# Nanobody mutations against the proteasome lid subunit RPN8/RPN11

The target is the Thermoactinomycetaceae proteasome lid subunit RPN8/RPN11, which contains a Jab1/MPN metalloenzyme (JAMM) motif.

Target sequence: MAIPTITIGADVIRELEAHCLREKPFEGCGILAGSGNRITRFFPIPNRDRSPHSFSFEPRAYLSTLKQVRQEQLELLGIVHSHPCTDPHPSTRDIREWHYPQLISWILSLKGDQPRLSAYYIRDGQVIPVIYLVKDGSSDRME

Starting nanobody, numbered sequentially along the chain: QVQLQESGGGLVQPGGSLRLSCAASGTTDFYLFMGWYRQAPGKERELVASIDVLGVTEYAESVEGRFTISRDNVKNTLYLQMNSLKPEDTAMYYCRDDVDDSWGQGTQVTVSS

Predicted starting complex, target first:
């Protein structure tokens, strides 16, 4: 069976971009949630490091967010952080410290004028690009 | 439903070491946020150590520098390495999946001469 293509809502991307821009010059971060291959929610989490070169999750906000994801019957599908000044490729630190080959690492570059969002699996130190499709909103056509 | 089973407790002399293990089953999410807690007789359960999805750890002030939390995501096992044990570390030790509020049955650690 072919692996389904990952989709992410355009509204989700706008939210994570807005959050990460507000956090400059520090890395912004949070989690992406949804069902199966569809990312429908972004949850911002404060970067406890408060650093332009690293991130970690503020623990209370992270745990509260995980409980909310479970309560909404969603799955954690990815972790996102920003690179305020560099390309959206995982750094050596990002690669070395990633121990969750089943999760997708999402990186938003804020370098220059145009944000660029890339996604990767990181497995045994190997960076594997993930192709994703952006979906227009989550609105129902028949509401 | 998550099932958690602790092991590795026992009787040890002051200054000794123990390594606790917690085997997790029934979960695909054990790695997201896990913790060790302890309860001494007559006291409430207290957090000893926690670890999140990024490997970031927290420790109670009373154990910092002496205890180390770690995990093996392949074996779905959480560990607590306890060094330089003191009589005040005597307690029942529990692992917990903090997301599901699931607890193990506990393993007794007793530190006495």
């Amino acid at each position: 069976m072919a692996i389904p293509t990952i989709t992410i809502g355009a509204d989700v991307i706008r939210e994570l971009e807005a959050h990460c821009l507000r956090e400059k010059p520090f890395e912004g971060c949070g989690i992406l949630a949804g069902s199966g291959n569809r990312i429908t929610r972004f949850f911002p989490i404060p970067n406890r490091d408060r650093s332009p070169h690293s991130f970690s999750f503020e623990p209370r906000a992270y745990l509260s967010t995980l409980k909310q994801v479970r309560q909404e019957q969603l799955e954690l599908l990815g972790i996102v952080h920003s690179h305020p000044c560099t390309d959206p490729h995982p750094s050596t630190r990002d690669i070395r410290e990633w121990h969750y080959p089943q999760l997708i690492s999402w990186i938003l570059s804020l370098k220059g004028d145009q944000p660029r969002l890339s996604a990767y699996y990181i497995r045994d130190g190997q960076v594997i690009p993930v192709i994703y499709l952006v979906k227009d909103g989550s609105s129902d056509r028949m509401e | 439903q998550v099932q958690l089973q602790e092991s590795g407790g026992g009787l040890v002399q002051p200054g000794g070491s123990l390594r606790l293990s917690c085997a997790a089953s029934g979960t695909t999410d054990f790695y997201l946020f896990m913790g060790w807690y302890r309860q001494a007789p007559g006291k409430e359960r207290e957090l000893v150590a926690s670890i999140d999805v990024l490997g970031v750890t927290e420790y109670a002030e009373s154990v910092e520098g002496r205890f180390t939390i770690s995990r093996d995501n392949v074996k779905n096992t959480l560990y607590l390495q306890m060094n330089s044990l003191k009589p005040e570390d005597t307690a029942m030790y529990y692992c917990r999946d903090d997301v599901d509020d699931s607890w193990g049955q506990g393993t007794q650690v007793t530190v006495s001469s």

All structures and outcomes here are computed predictions of the interface, and none has been tested by experiment.

## Round 1: p.Phe33Tyr

In the starting design, which is the initial reference, CDR1 residue Phe33 rests against the target's Pro59, Tyr62 and Leu63. Mutation to tyrosine is predicted to be neutral, and the reference stands. Tyr33 keeps the contacts with Tyr62 and Leu63 but loses Pro59. The ring probably does the useful work, with the hydroxyl adding little.

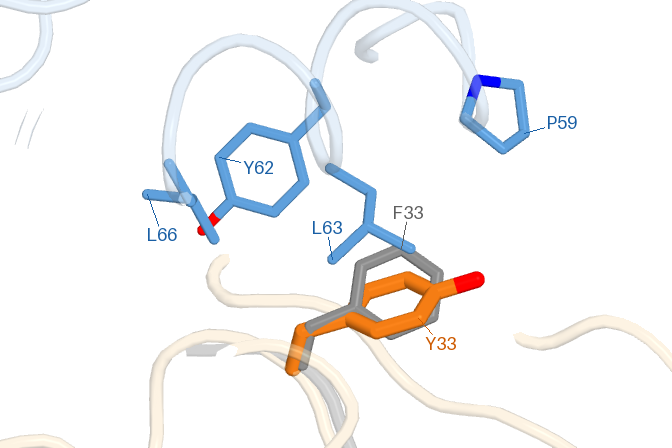
p.Phe33Tyr beside target Pro59, Tyr62, Leu63 and Leu66, with the old side chain gray, the new one orange and target residues blue. The close-ups each come from a single predicted structure, whose polar contacts are dashed; the description keeps to bonds found in a majority of the models.

## Round 2: p.Asp52Val

Asp52, in CDR2, lies against the target's Tyr62. With valine here, the modelled interaction gets much weaker. Val52 still meets Tyr62, but the backbone hydrogen bond from binder Leu32 to that residue disappears. Binder Val53 loses target Ile79, and its backbone bond to target Tyr100 passes to binder Leu54. Aspartate may therefore help to position the surrounding loops.

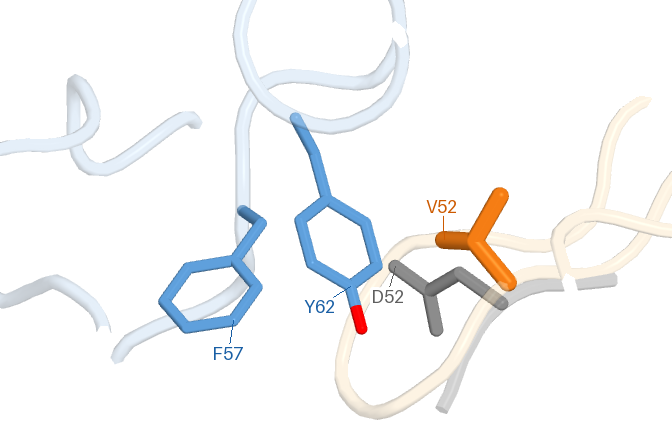
p.Asp52Val with target Phe57 and Tyr62.

## Round 3: p.Tyr31Trp, p.Asp98Thr and p.Val99Leu

Binder Tyr31 touches target Tyr100, Gln102 and Leu103. In CDR3, Asp98 meets target Leu63, and Val99 meets Leu66 and Arg70. The triple mutant is a poorer predicted binder.

Trp31 retains only Tyr100, Thr98 grazes Leu63, and Leu99 additionally reaches Lys67. Binder Asp97 gains a salt bridge to target Arg70, but binder Leu32 leaves Leu66, and binder Val53 and Arg71 lose their hydrogen bonds to Tyr100. These losses may outweigh the gains, though no single mutation can be blamed.

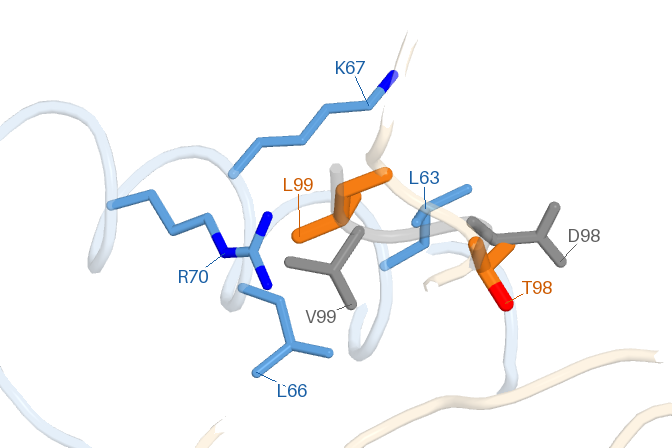
p.Val99Leu and p.Asp98Thr with target Leu63, Leu66, Lys67 and Arg70.

## Round 4: p.Phe33Trp

Tryptophan replaces the binder's Phe33 next to target Pro59, Tyr62 and Leu63. The mutation is predicted to be strongly deleterious, and the nanobody can no longer be placed reliably on the target. Since tyrosine is tolerated, the fused indole ring is probably too wide for this spot on the helix.

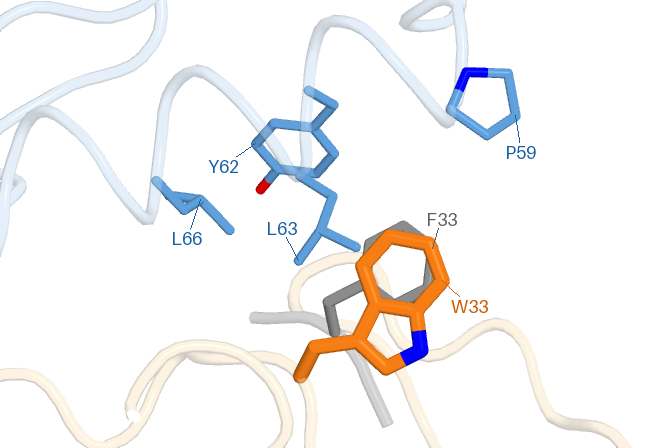
p.Phe33Trp with target Pro59, Tyr62, Leu63 and Leu66.

## Round 5: p.Tyr31Trp

This mutation now appears alone, replacing the binder tyrosine that touches target Tyr100, Gln102 and Leu103. The modelled interaction stays about the same, and the reference is kept. Trp31 contacts only Tyr100, so Gln102 and Leu103 seem dispensable. The decline in round 3 then probably involves the CDR3 mutations, by themselves or in combination with Trp31.

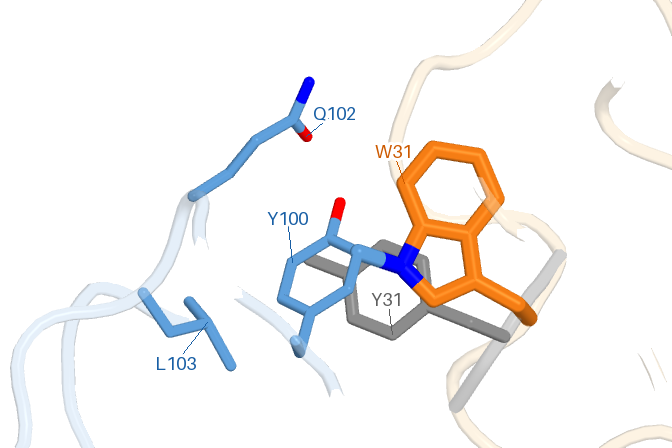
p.Tyr31Trp with target Tyr100, Gln102 and Leu103.

## Round 6: p.Tyr31Arg, p.Glu58Arg and p.Val99Glu

In the reference, Tyr31 lies by target Tyr100, Gln102 and Leu103, Glu58 forms a salt bridge with target Arg48, and Val99 touches target Leu66 and Arg70. Together the mutations give a far poorer predicted binder, with no dependable binding geometry. Arg58 could repel Arg48, and Glu99 would bring charge against Leu66, but the individual effects cannot be separated.

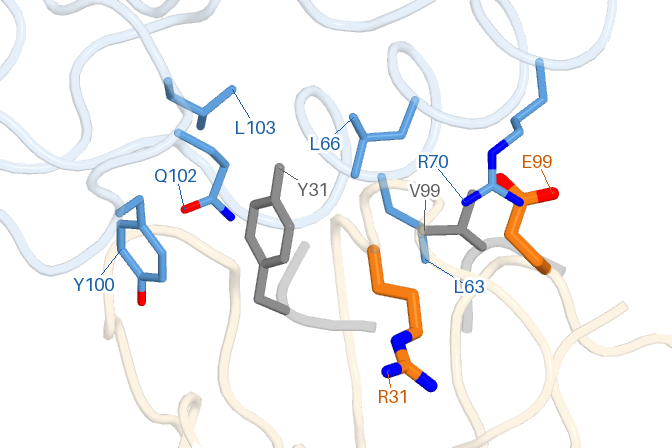
p.Tyr31Arg and p.Val99Glu, overlaid on the reference pose, with target Leu66, Arg70, Tyr100 and Leu103.

## Round 7: p.Val53Leu

The CDR2 residue Val53 sits among target Phe57, Tyr62 and Ile79, and its backbone hydrogen-bonds to target Tyr100. Leucine is predicted to be neutral and is not adopted. It keeps Tyr62, Ile79 and the hydrogen bond, while trading Phe57 for packing against Tyr100 and Leu103. Binder Tyr31 and Arg71 lose their packing with Leu103 and Tyr100, respectively. The larger side chain appears to redistribute contact without a net gain.

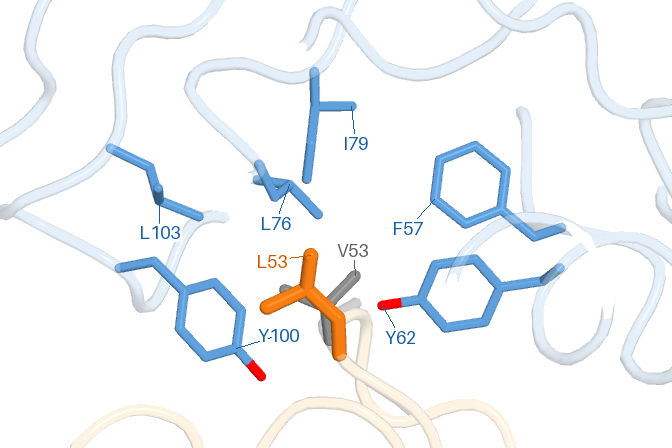
p.Val53Leu with target Phe57, Tyr62, Ile79, Tyr100 and Leu103.

## Round 8: p.Val53Ala

Alanine shortens the binder side chain that meets target Phe57, Tyr62 and Ile79. The modelled interaction becomes much weaker, and no convincing complex emerges. A lone methyl group probably leaves too much of this hydrophobic site unfilled, whereas valine and leucine both supply enough bulk.

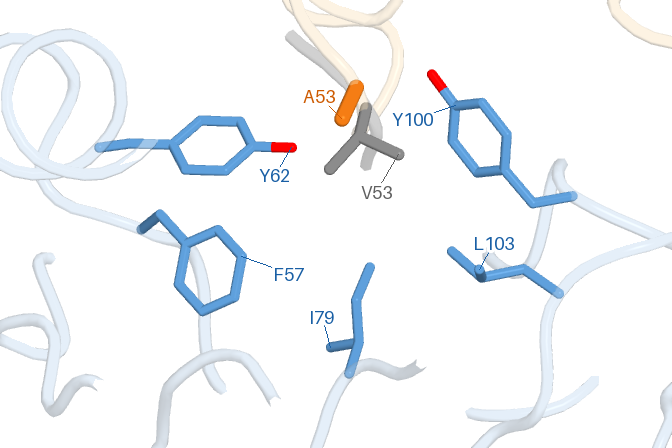
p.Val53Ala with target Phe57, Tyr62, Ile79, Tyr100 and Leu103.

## Round 9: p.Asp52Tyr

The binder's Asp52, which contacts target Tyr62, becomes tyrosine. This is predicted to be deleterious, though less so than valine.

Tyr52 touches target Pro59 and Tyr62, hydrogen-bonds to the backbone of Phe57 and makes a backbone bond to Tyr100. Binder Leu54 exchanges target Phe57 for Trp98 and takes over the bond from Val53 to Tyr100. Both replacements at position 52 thus rearrange CDR2, which suggests that the loop's seating matters more than extra contacts.

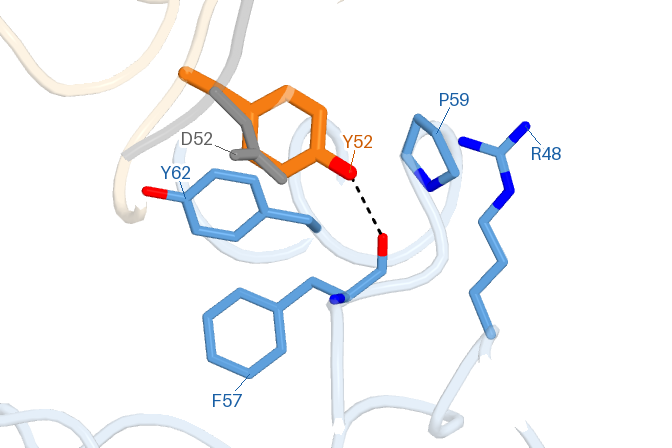
p.Asp52Tyr with target Arg48, Phe57, Pro59 and Tyr62.

## Round 10: p.Val53Ala, p.Glu58Lys and p.Asp98Phe

Binder Val53 occupies the site at target Phe57, Tyr62 and Ile79, Glu58 pairs with target Arg48, and Asp98 touches target Leu63. The combination is a poorer predicted binder.

Ala53 only brushes the target, as does Phe98, and Lys58 has no consistent partner. Binder Asp29 loses its salt bridge to Arg70, while binder Tyr31 and Asn73 stop packing against Tyr100. An underfilled site and lost charge pairs are plausible causes. The contacts do not explain why the decline is milder than with p.Val53Ala alone.

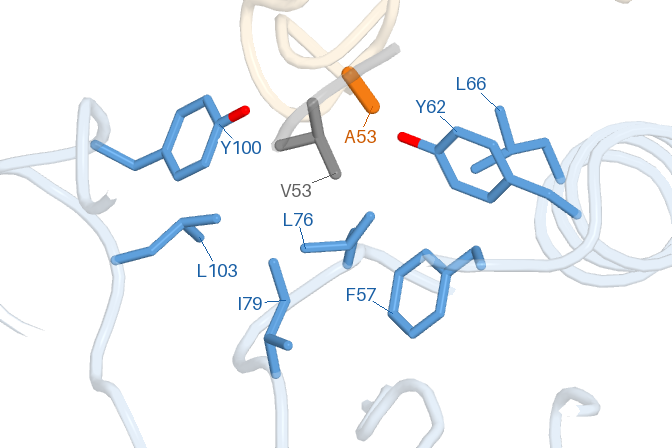
p.Val53Ala, from the triple mutant, with target Phe57, Tyr62, Leu66, Ile79 and Tyr100.

## Round 11: p.Asp29Tyr, p.Tyr31Ile and p.Phe33Arg

All these mutations fall in CDR1, where Asp29 pairs with target Arg70, Tyr31 meets target Tyr100, Gln102 and Leu103, and Phe33 meets target Pro59, Tyr62 and Leu63. The set is predicted to be severely deleterious, leaving the nanobody's placement uncertain. A charged arginine on the nonpolar patch under position 33 is a reasonable suspect, but it is not tested alone.

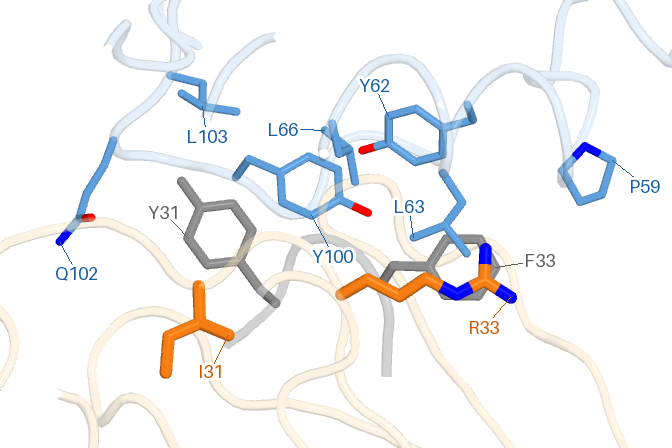
p.Phe33Arg and p.Tyr31Ile with target Pro59, Tyr62, Leu63, Tyr100 and Leu103.

## Round 12: p.Asp100Thr

The binder's Asp100, in CDR3, forms a salt bridge with target Arg70. With threonine the modelled interaction gets stronger, and this variant becomes the reference.

Thr100 rests against Arg70. Binder Asp29 also loses its salt bridge to that arginine, and binder Tyr31 leaves target Leu103. The contacts alone do not account for the gain. One possibility is that exposed salt bridges repay little of the cost of shedding water, so that uncharged packing serves better here.

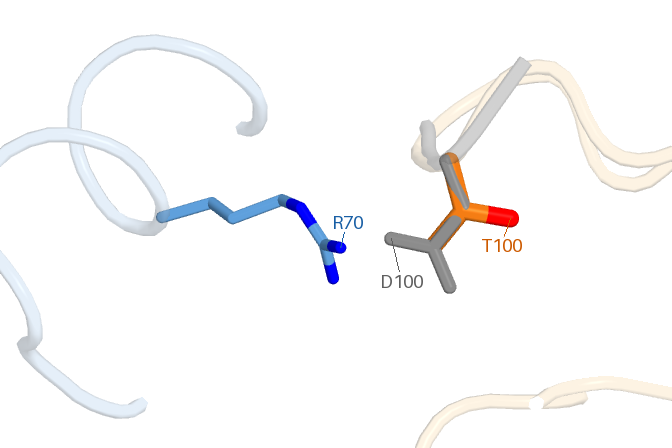
p.Asp100Thr with target Arg70.

## Round 13: p.Leu54Thr

Leu54, in CDR2, nestles against target Phe55 and Phe57. The threonine variant is a much poorer predicted binder than the new reference and has no well-defined position on the target. Shorter and more polar than leucine, threonine probably cannot cover these aromatic rings.

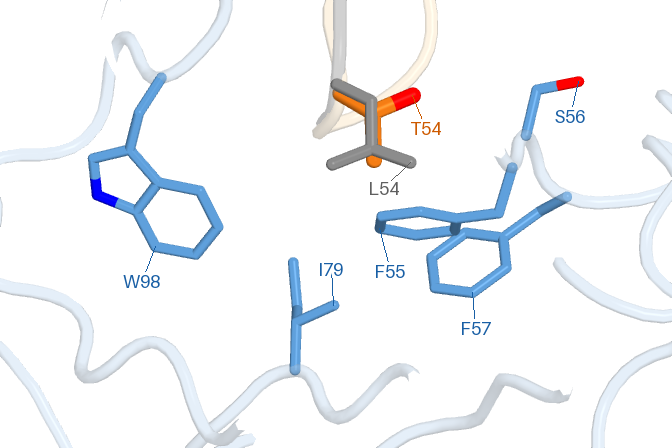
p.Leu54Thr, overlaid on the reference pose, with target Phe55, Phe57, Ile79 and Trp98.

## Round 14: p.Glu58Asp

In the current reference, Glu58 pairs with target Arg48 and touches target Pro59. Shortening it to aspartate is predicted to be neutral, so glutamate stays. Asp58 preserves the salt bridge and loses Pro59, suggesting that charge counts for more than reach.

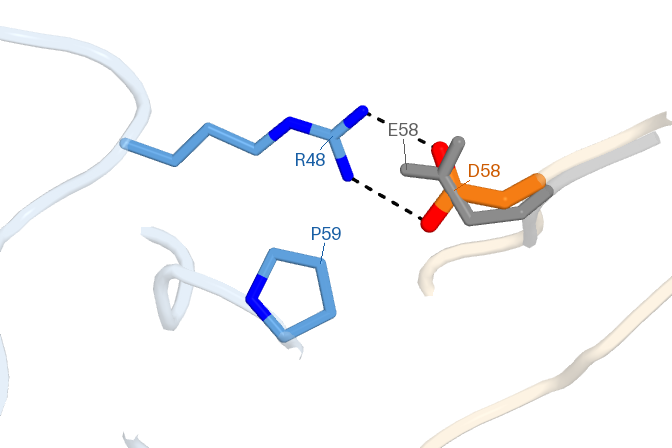
p.Glu58Asp with target Arg48 and Pro59.

## Round 15: p.Asp101Glu

The CDR3 residue Asp101 forms a salt bridge with target Lys67. Glutamate leaves the modelled interaction essentially unchanged and is not carried forward. It keeps the bridge and adds packing against the lysine, whose flexible side chain can presumably accommodate either acid.

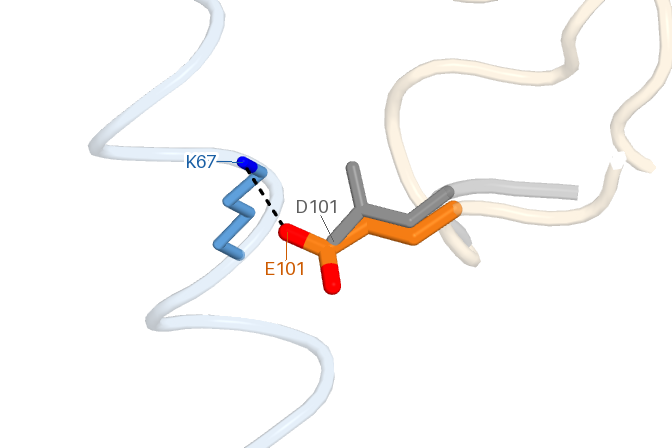
p.Asp101Glu with target Lys67.

## Round 16: p.Tyr31Ser, p.Val53Ile and p.Val56Ser

Binder Tyr31 now touches target Tyr100 and makes a backbone hydrogen bond to it. Val53 contacts target Phe57, Tyr62, Ile79 and Tyr100, while Val56 skims the target's Ser56. The combination is predicted to be beneficial and becomes the reference, with Thr100 retained.

Ser31 still touches Tyr100 but lacks the hydrogen bond. Ile53 meets Tyr62, Ile79 and Tyr100 and gains a backbone bond to the last, although it leaves Phe57. The binder's Ser56 remains marginal, and framework Arg71 and Asn73 no longer lie against Tyr100. Isoleucine may fill the hydrophobic site better, but the credit belongs to the set.

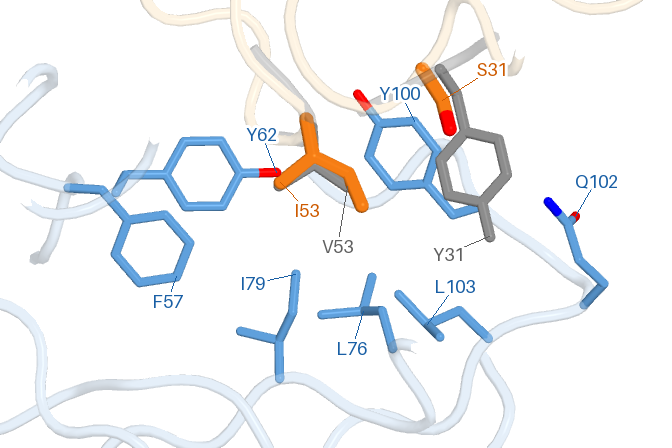
p.Val53Ile and p.Tyr31Ser with target Phe57, Tyr62, Ile79 and Tyr100.

## Round 17: p.Phe33Leu, p.Asp52Glu and p.Thr100Ala

Binder Phe33 touches target Pro59, Tyr62 and Leu63, Asp52 also meets Tyr62, and Thr100 rests on target Arg70. Mutating them together makes the modelled interaction far weaker, with no trustworthy arrangement of the complex. Positions 33 and 52 are both sensitive in earlier rounds, so disruption around Tyr62 is plausible, though Ala100 may contribute.

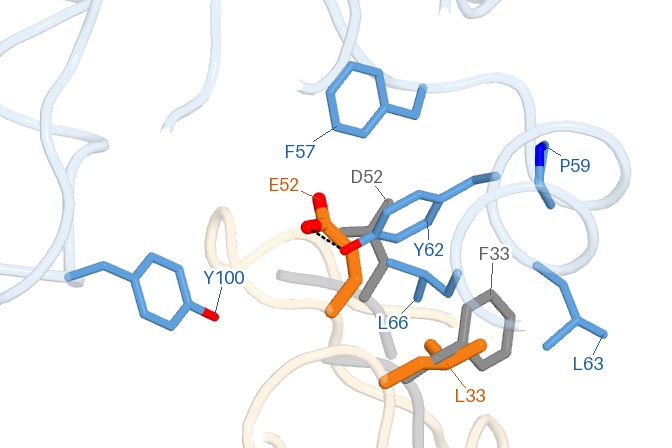
p.Phe33Leu and p.Asp52Glu with target Phe57, Pro59, Tyr62 and Leu63.

## Round 18: p.Asp29Tyr

Binder Asp29 has had no consistent target contact since losing its salt bridge in round 12. Tyrosine gives a better predicted binder and is kept.

Tyr29 lies against target Arg70, plausibly because an aromatic ring suits arginine's flat, charged guanidinium group. Binder Leu54 gains target Ile79 and binder Val99 gains Arg70, while Phe33 loses Pro59. The same mutation is part of the deleterious set in round 11, which shows how a useful change can be hidden by its companions or its background.

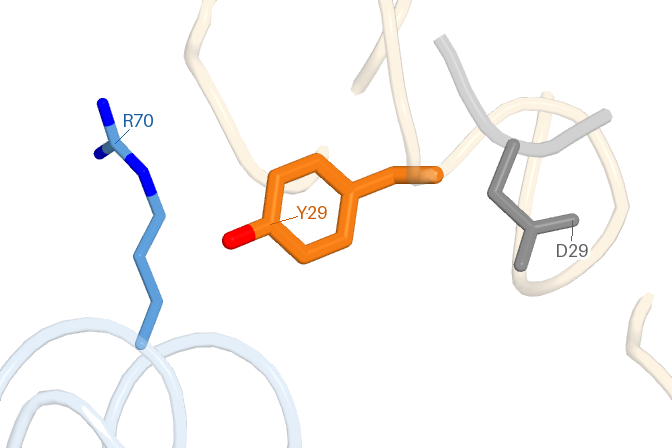
p.Asp29Tyr with target Arg70.

## The final design

The best design carries p.Asp29Tyr, p.Tyr31Ser, p.Val53Ile, p.Val56Ser and p.Asp100Thr. It is a far better predicted binder than the start, and its interface is modelled with confidence.

Final sequence: QVQLQESGGGLVQPGGSLRLSCAASGTTYFSLFMGWYRQAPGKERELVASIDILGSTEYAESVEGRFTISRDNVKNTLYLQMNSLKPEDTAMYYCRDDVTDSWGQGTQVTVSS

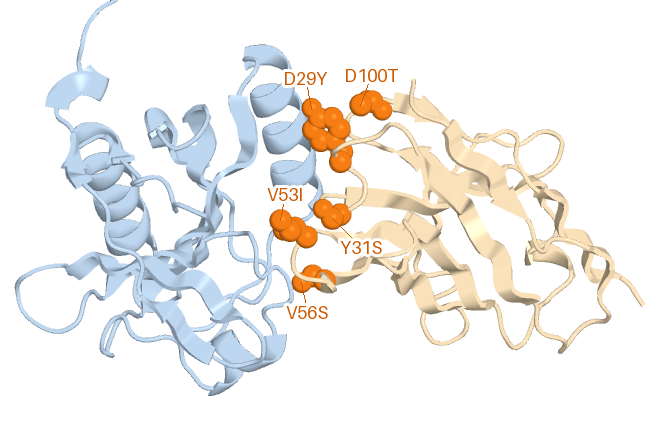
The final complex, with the target pale blue, the binder pale orange and side chains that differ from the start as orange spheres.

## What this target wants from a binder

The predictions favor a hydrophobic core around target Phe55, Phe57, Tyr62, Leu63 and Ile79. Binder position 33 suits phenylalanine or tyrosine, position 53 a branched aliphatic residue, and position 54 leucine. Aspartate is preferred at 52, probably because it supports the loop arrangement in which binder Leu32 hydrogen-bonds to Tyr62 and touches Leu66. Position 31, beside target Tyr100, accepts varied sizes.

At target Arg70, the predictions favor uncharged packing from binder Tyr29 and Thr100, with Val99 alongside. Either acid serves at binder position 101, opposite Lys67, and at 58. In the final model, Glu58 pairs with target Arg60, while Arg48 hydrogen-bonds to the backbone of binder Thr57.

The binder mutations to avoid, on these predictions, are tryptophan at 33, valine or tyrosine at 52, alanine at 53 and threonine at 54. Positive charge at 33 or 58 also looks unfavorable, although it appears only in combinations.